Student: The target is the PTS lactose/cellobiose transporter subunit IIA from Erysipelotrichales: MKEYNASDLNKLAMEIILYAGDCRNLVNDAFKASGDGKNFEEIKELFNQARLKITKAHKLQTDVIQSTILNEKQEMTMLFIHAQDTLMTINSELFISENVLQLYYKSGLHLNLKLDQ

The starting binder is a nanobody: QVQLQESGGGLVQPGGSLRLSCAASGFTSRYSVDSWVRQAPGEGREWVSSIMWDGGMRYYADSVKGRFTIARDNVKNTLYLLMDSLKSDDTAVYYCARLDFASPGTRRSWGQGTQVTVSS

Predicted starting complex, target first:
């Protein structure tokens, strides 16, 4: 079982924030692509990439959680708590955004953008 | 101070199901991580699952993914572990644990454990 000191925990917290931020950026790219008239298959690829990024953040969080439970001397830092809140927020953004874009394409609203030329 | 009490363990055949419960009482923080940890005879503790304080984010060890489900009832202040498709390797004492972040430092609370035995 890996043990983490406070410096290690703060580095992991920053990595969690960065991977979650990469996910958010890819979700933003998916919205931009939909506005540019890209098809739904291209949108799904961006969401697949976004999921890969946030999965890395979840793995890091899982490692820290189990280490903290099993190591009586390890304490979580305030930065790690912030990283957890950031990850939870962006996880919700990913879920909601994918459903919004599915609705957009299933409704046919994406075809109206081409007609407004 | 938080007190934790597990229940629901027992003897079950391979492929069977069990539901473990962990009742919590005493001081509680809004910011806690609740977990199940197991210990098989002669082995170290193995983390099984955790649920975050928002109730929505749940994590599982690879050895139990797809078979176990962690859940929490905030009204009853009770943590659950639903175990399906049990194997002999799941035989262990199961403990619930709470990490509490209400003040400087991290407070850990452990239950006394409940035995789960999976055998033919």
């Amino acid at each position: 079982m890996k043990e983490y000191n406070a410096s290690d925990l703060n580095k992991l917290a920053m990595e969690i924030i960065l991977y979650a931020g990469d996910c958010r950026n890819l979700v933003n790219d998916a919205f931009k692509a939909s506005g540019d008239g890209k098809n739904f298959e291209e949108i799904k690829e961006l969401f697949n990439q976004a999921r890969l990024k946030i999965t890395k953040a979840h793995k890091l969080q899982t490692d820290v959680i189990q280490s903290t439970i099993l190591n009586e001397k390890q304490e979580m830092t305030m930065l790690f708590i912030h990283a957890q809140d950031t990850l939870m927020t962006i996880n919700s953004e990913l879920f909601i955004s994918e459903n919004v874009l599915q609705l957009y394409y299933k409704s046919g609203l994406h075809l109206n953008l081409k007609l407004d030329q | 101070q938080v007190q934790l009490q597990e229940s629901g363990g027992g003897l079950v055949q391979p492929g069977g199901s069990l539901r473990l419960s962990c009742a919590a009482s005493g001081f509680t923080s809004r910011y806690s991580v609740d977990s199940w940890v197991r210990q098989a005879p002669g082995e170290g503790r193995e983390w099984v699952s955790s649920i975050m304080w928002d109730g929505g984010m749940r994590y599982y060890a690879d050895s139990v993914k797809g078979r176990f489900t962690i859940a929490r009832d905030n009204v009853k202040n009770t943590l659950y572990l639903l175990m399906d498709s049990l194997k002999s390797d799941d035989t262990a004492v199961y403990y619930c644990a709470r990490l509490d972040f209400a003040s400087p430092g991290t407070r850990r609370s452990w239950g006394q454990g409940t035995q789960v035995t999976v055998s033919s």

Where do they meet?

Tutor: On a mostly helical surface between target H58 and N91. It offers hydrophobic side chains such as I65, I69, I81 and M88, polar ones such as Q61 and D85, and a loop from N71 to T77. Numbering runs sequentially along each chain, not by an antibody scheme. Every structure and effect here is a computed prediction, not a measurement.

Student: In the first trial, does the nanobody with V33I, Y59H, G105L and R108K bind more tightly or more loosely?

Tutor: More loosely, by prediction, so the parent sequence, our best so far, stays. K108 keeps arginine's hydrogen bonds to the target backbone, but H59 bonds to target Q61 and T62 instead of H58. Binder M52 and W53 also leave target Q84. No single change can be blamed.

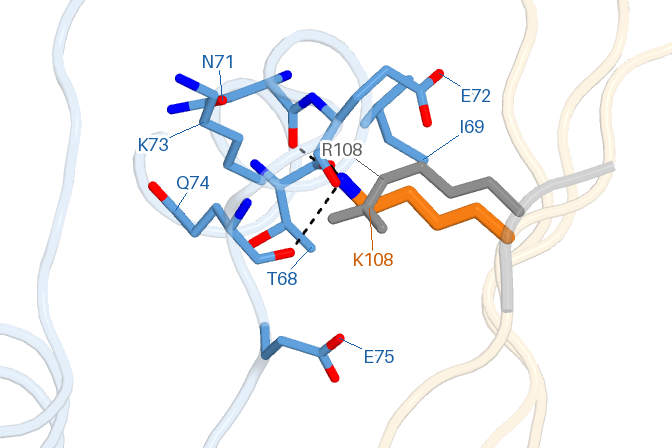
R108K beside target T68, I69 and N71 to E75, with the old side chain gray, the new one orange and target residues blue. Throughout, dashed lines are the polar contacts of just the one model drawn; some don't hold up in repeat predictions, and the text doesn't count them.

Student: What is the expected effect of Y31H and P104T?

Tutor: They are expected to enhance binding, and both enter the parent sequence. In CDR1, Y31 has no stable contact, whereas H31 rests against target I81 and hydrogen-bonds to D85. Position 104 makes no lasting contact either way, so histidine is the likelier contributor, though it is not tested alone.

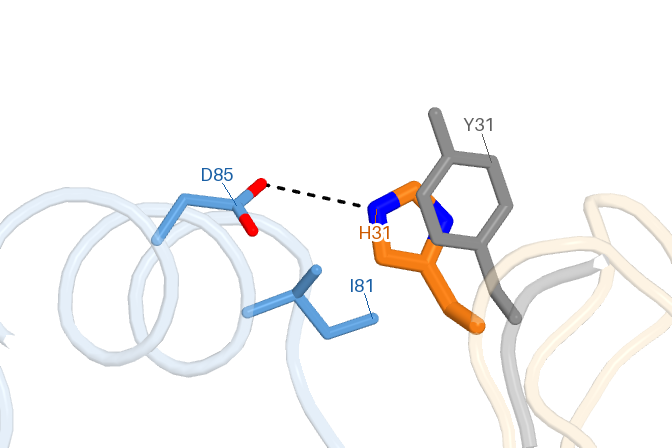
Y31H beside target I81 and D85.

Student: What outcome would you anticipate from Y59F and L99I?

Tutor: A predicted decline. Without tyrosine's hydroxyl, F59 still touches target H58 but loses the hydrogen bonds to H58 and Q61. I99 meets target T68 and I69 as leucine does, which suggests the missing hydroxyl is the greater cost.

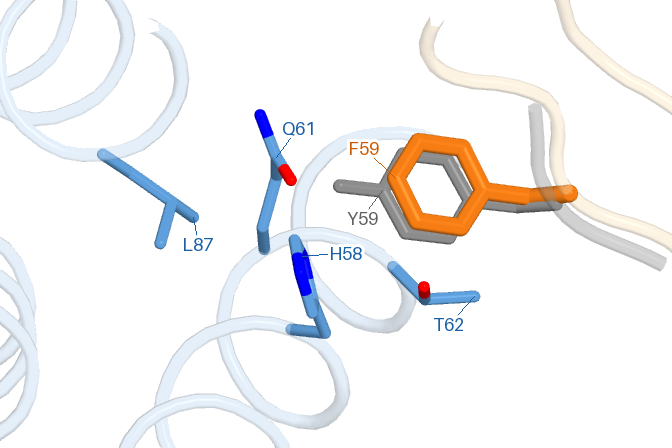
Y59F beside target H58, Q61, T62 and L87.

Student: Could S50Y, M52V, D54Y and R108D boost binding?

Tutor: No, predicted binding falls sharply, and no reliable arrangement of the complex emerges. The parent's R108 hydrogen-bonds to the backbone of target T68, N71, E72 and Q74. Aspartate's side chain cannot donate such bonds, a plausible cause, although the three CDR2 changes may matter too.

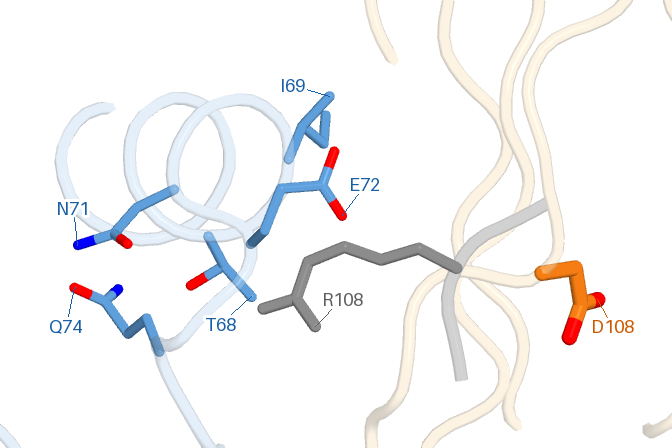
R108D laid onto the parent's pose, beside target T68, N71, E72 and Q74.

Student: Do W53R and A97Q make binding tighter or looser?

Tutor: Looser, in the model. W53 lies against target I81, Q84, D85 and M88 and bonds to D85, while arginine holds none of these, despite its favorable charge for D85. Q97 gains a bond to the backbone of target I69, but binder W110 loses touch with that residue.

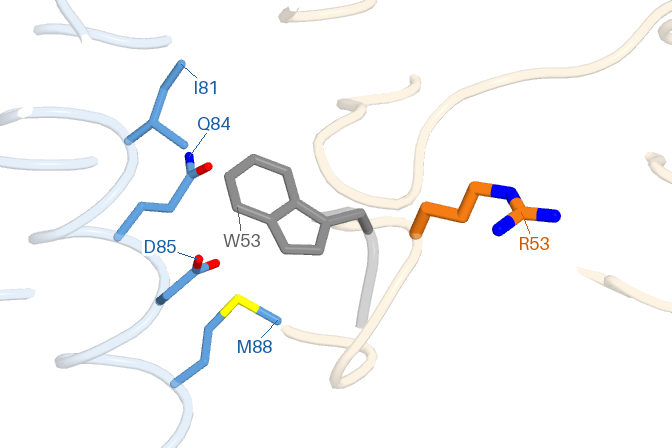
W53R beside target I81, Q84, D85 and M88.

Student: What should I expect from S35L and T106V?

Tutor: Stronger predicted binding, so both are carried forward. L35 meets target I69 as serine does, but offers a larger, nonpolar surface. V106 trades threonine's hydrogen bonds with target E75 and M76 for packing against T68 and M76. Better hydrophobic matching at either position may explain the gain.

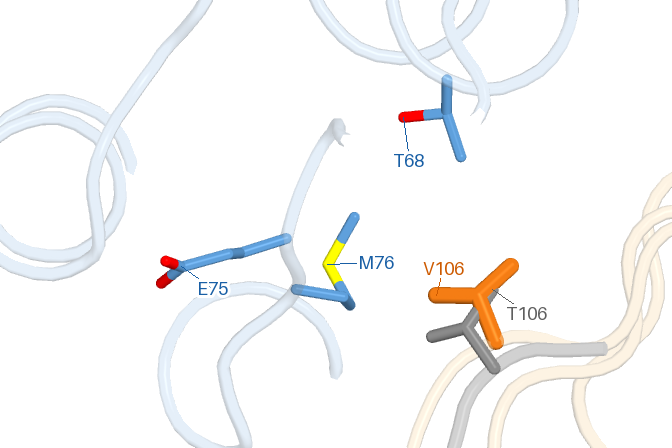
T106V beside target T68, E75 and M76.

Student: What do you anticipate for W53V with L99A?

Tutor: A large predicted decline, with the binder's placement left uncertain. In the parent, W53 covers target Q84 and M88, and L99 covers target I65, T68 and I69. Shrinking both probably strips packing from two patches at once.

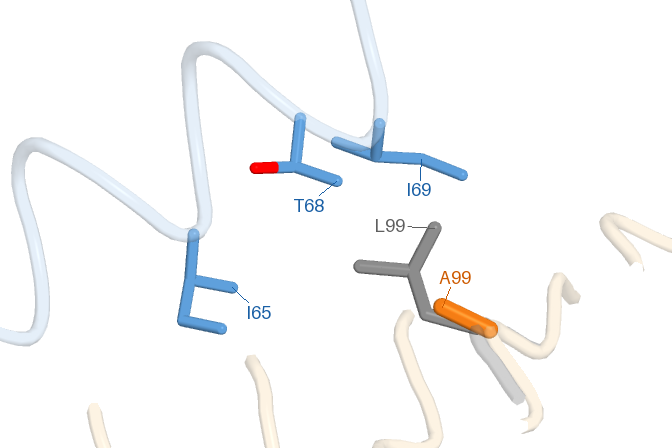
L99A laid onto the parent's pose, beside target I65, T68 and I69.

Student: Could M52F and F101I strengthen binding?

Tutor: No, they are predicted to weaken it greatly. F52 adds target I65 to methionine's contacts with Q61 and M88. But where the F101 ring spans target I65, M76 and I81, isoleucine reaches only I81. Binder V106 also loses target M76, so poorer coverage of this hydrophobic patch may be responsible.

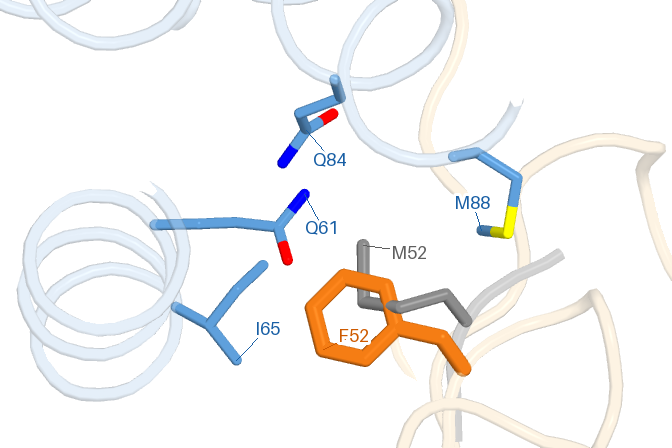
M52F beside target Q61, I65, Q84 and M88.

Student: Is binding tighter or looser with W53K and F101D?

Tutor: Far looser, by prediction, with no trustworthy pose to inspect. Both changes replace a packed aromatic ring with a charge. Aspartate seems especially ill suited to target I65, M76 and I81, whose side chains cannot compensate for burying it.

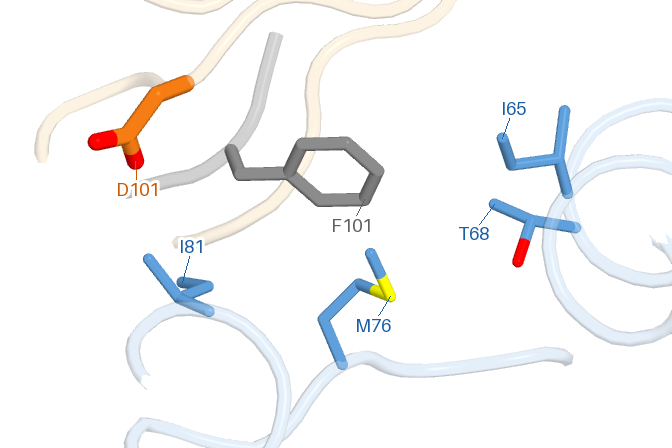
F101D beside target I65, T68, M76 and I81.

Student: What is the expected effect of R58T, A102I, S103G and G105K?

Tutor: Binding is expected to improve, and all four join the parent sequence. Position 103 only grazes target M78 before and after, and the others make no persistent contact. The contacts do not explain this gain.

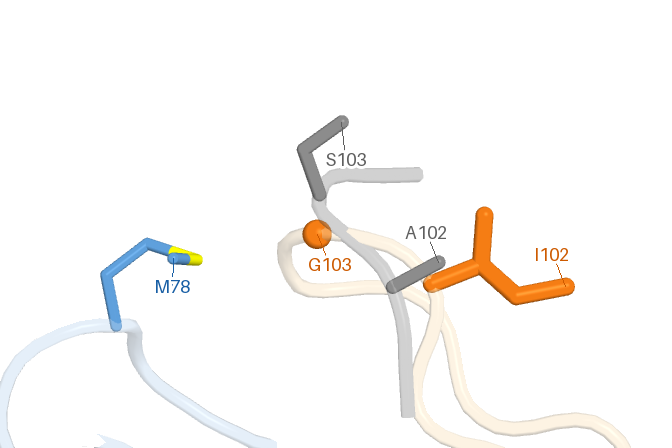
S103G and A102I with target M78.

Student: What would you anticipate from V33I and M52F?

Tutor: A decline in predicted binding. I33 keeps valine's contact with target I65, while F52 gives up target M88 for I65 and Q84. Neighboring binder W53 loses its bond to target D85, so the added bulk may disturb how CDR2 sits.

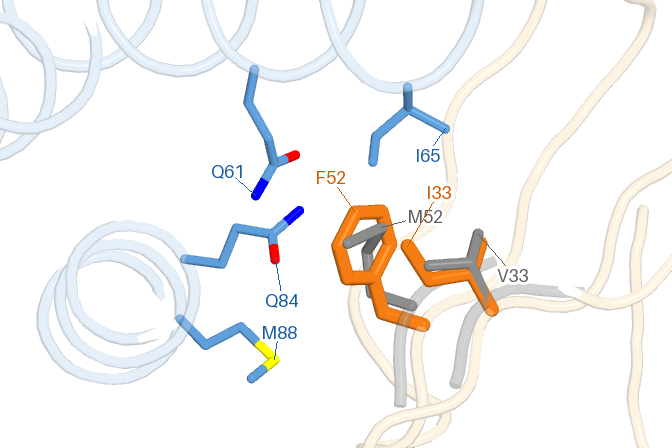
M52F and V33I beside target Q61, I65, Q84 and M88.

Student: Could M52F and F101I boost binding in the current parent sequence?

Tutor: No, predicted binding drops again, though less steeply. F52 again adds target I65. This time I101 retains target M76 as well as I81, losing T68, which may account for the smaller penalty.

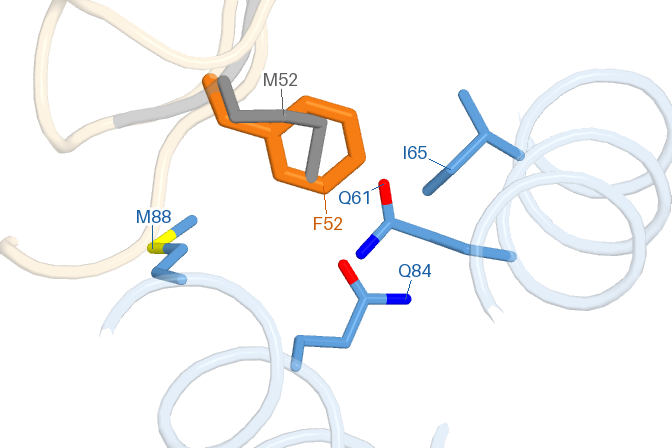
M52F with target Q61, I65, Q84 and M88.

Student: Do W53I and T104P tighten or loosen binding?

Tutor: Neither; it is predicted to bind about as well. I53 loses tryptophan's contacts with target Q84, D85 and M88, and position 104 still only brushes the target. Meanwhile binder M52 picks up target Q84, and binder L99 and F101 reach target I65, perhaps compensating. Tryptophan is therefore not indispensable, but the parent sequence stays.

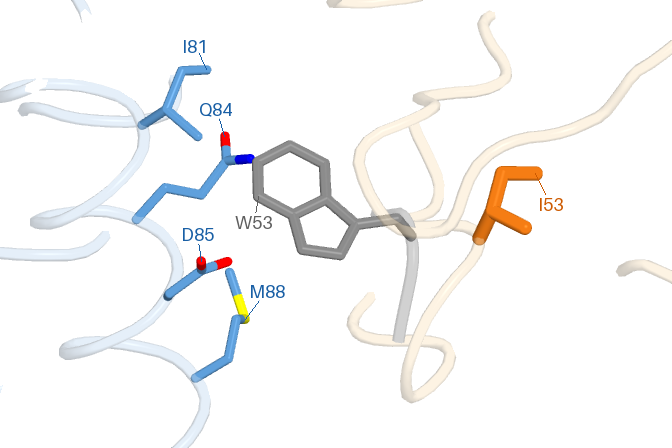
W53I beside target I81, Q84, D85 and M88.

Student: What effect is expected from S50M and R108H?

Tutor: Greatly diminished binding is expected, and the model settles on no dependable pose. Histidine is probably too short to reproduce arginine's bonds to the target loop. Methionine might also crowd the spot where S50 skims target I65.

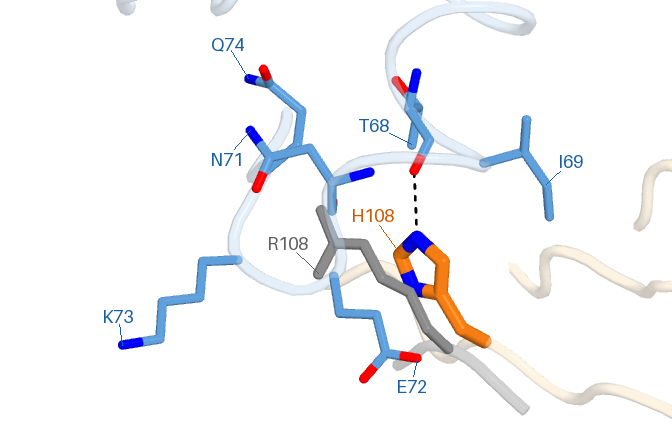
R108H beside target T68, I69 and N71 to Q74.

Student: What outcome do you anticipate for M52N and Y59L?

Tutor: A predicted decline. N52 hydrogen-bonds to target Q61 and still touches M88, but L59 abandons target H58 and Q61 for K59 and T62. Binder H31 and W53 both lose their bonds to target D85, so the new bond seems a poor exchange.

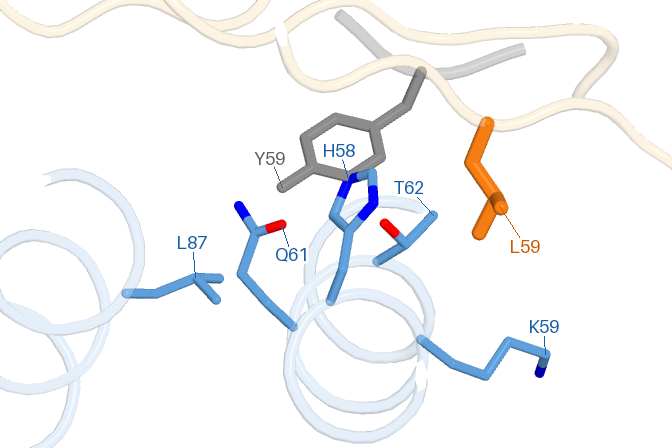
Y59L beside target H58, K59, Q61 and T62.

Student: Could M52I and W53V improve binding?

Tutor: No, they are expected to reduce it. I52 keeps target M88 but swaps Q61 for Q84, and V53 retains none of tryptophan's contacts. Since W53I is tolerated alongside T104P, losing flexible M52 as well may leave CDR2 less able to compensate.

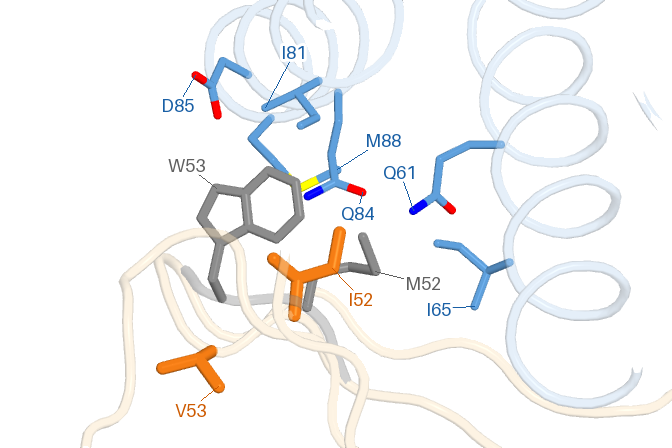
M52I and W53V beside target Q61, Q84, D85 and M88.

Student: With Y59V and R108K, is binding tighter or looser?

Tutor: Much looser, according to the prediction. V59 touches only target T62, losing the bonds to H58 and Q61. K108 bonds to the backbone of target T68 and N71 but no longer E72 or Q74. Lysine keeps those bonds in the first trial, so its fit apparently depends on the surrounding sequence.

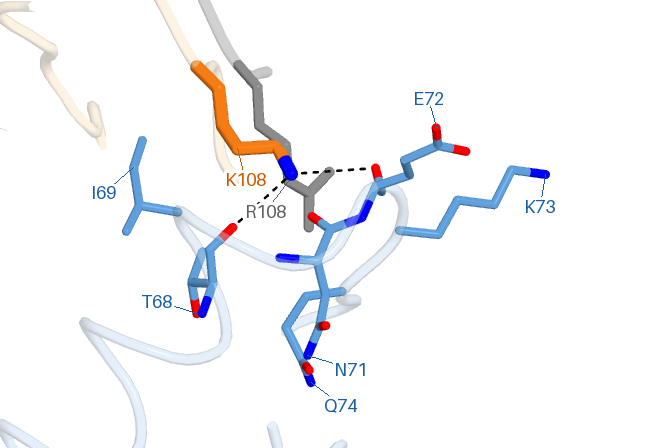
R108K beside target T68, I69 and N71 to E75.

Student: Which design is best overall?

Tutor: The one carrying Y31H, S35L, R58T, A102I, S103G, P104T, G105K and T106V. Its interface is confidently modelled, and it is predicted to bind far better than the start: QVQLQESGGGLVQPGGSLRLSCAASGFTSRHSVDLWVRQAPGEGREWVSSIMWDGGMTYYADSVKGRFTIARDNVKNTLYLLMDSLKSDDTAVYYCARLDFIGTKVRRSWGQGTQVTVSS

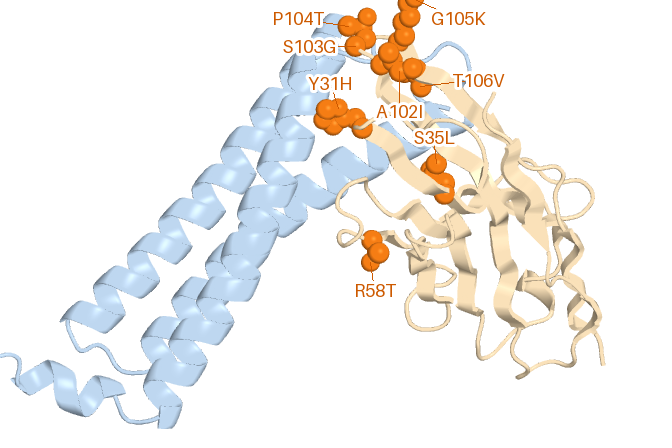
The final complex, with the target pale blue, the binder pale orange and side chains that differ from the start as orange spheres.

Student: What does this target want from a binder?

Tutor: The predictions favor a hydrophobic center flanked by hydrogen bonds. Binder L35, L99, F101, V106 and W110 cover the patch formed by target T68, I69, M76 and I81. Around it, they favor arginine at 108 for the target loop's backbone, tyrosine at 59 for target H58 and Q61, and histidine at 31 for target D85. Flexible M52 and broad W53 suit the surface around target M88, although W53 can be replaced in at least one setting.

They disfavor variants that put charges at 53 or 101, shrink 99 or 101, enlarge 50, or replace M52, Y59 or R108. Because every trial combines changes, each of these preferences remains an inference.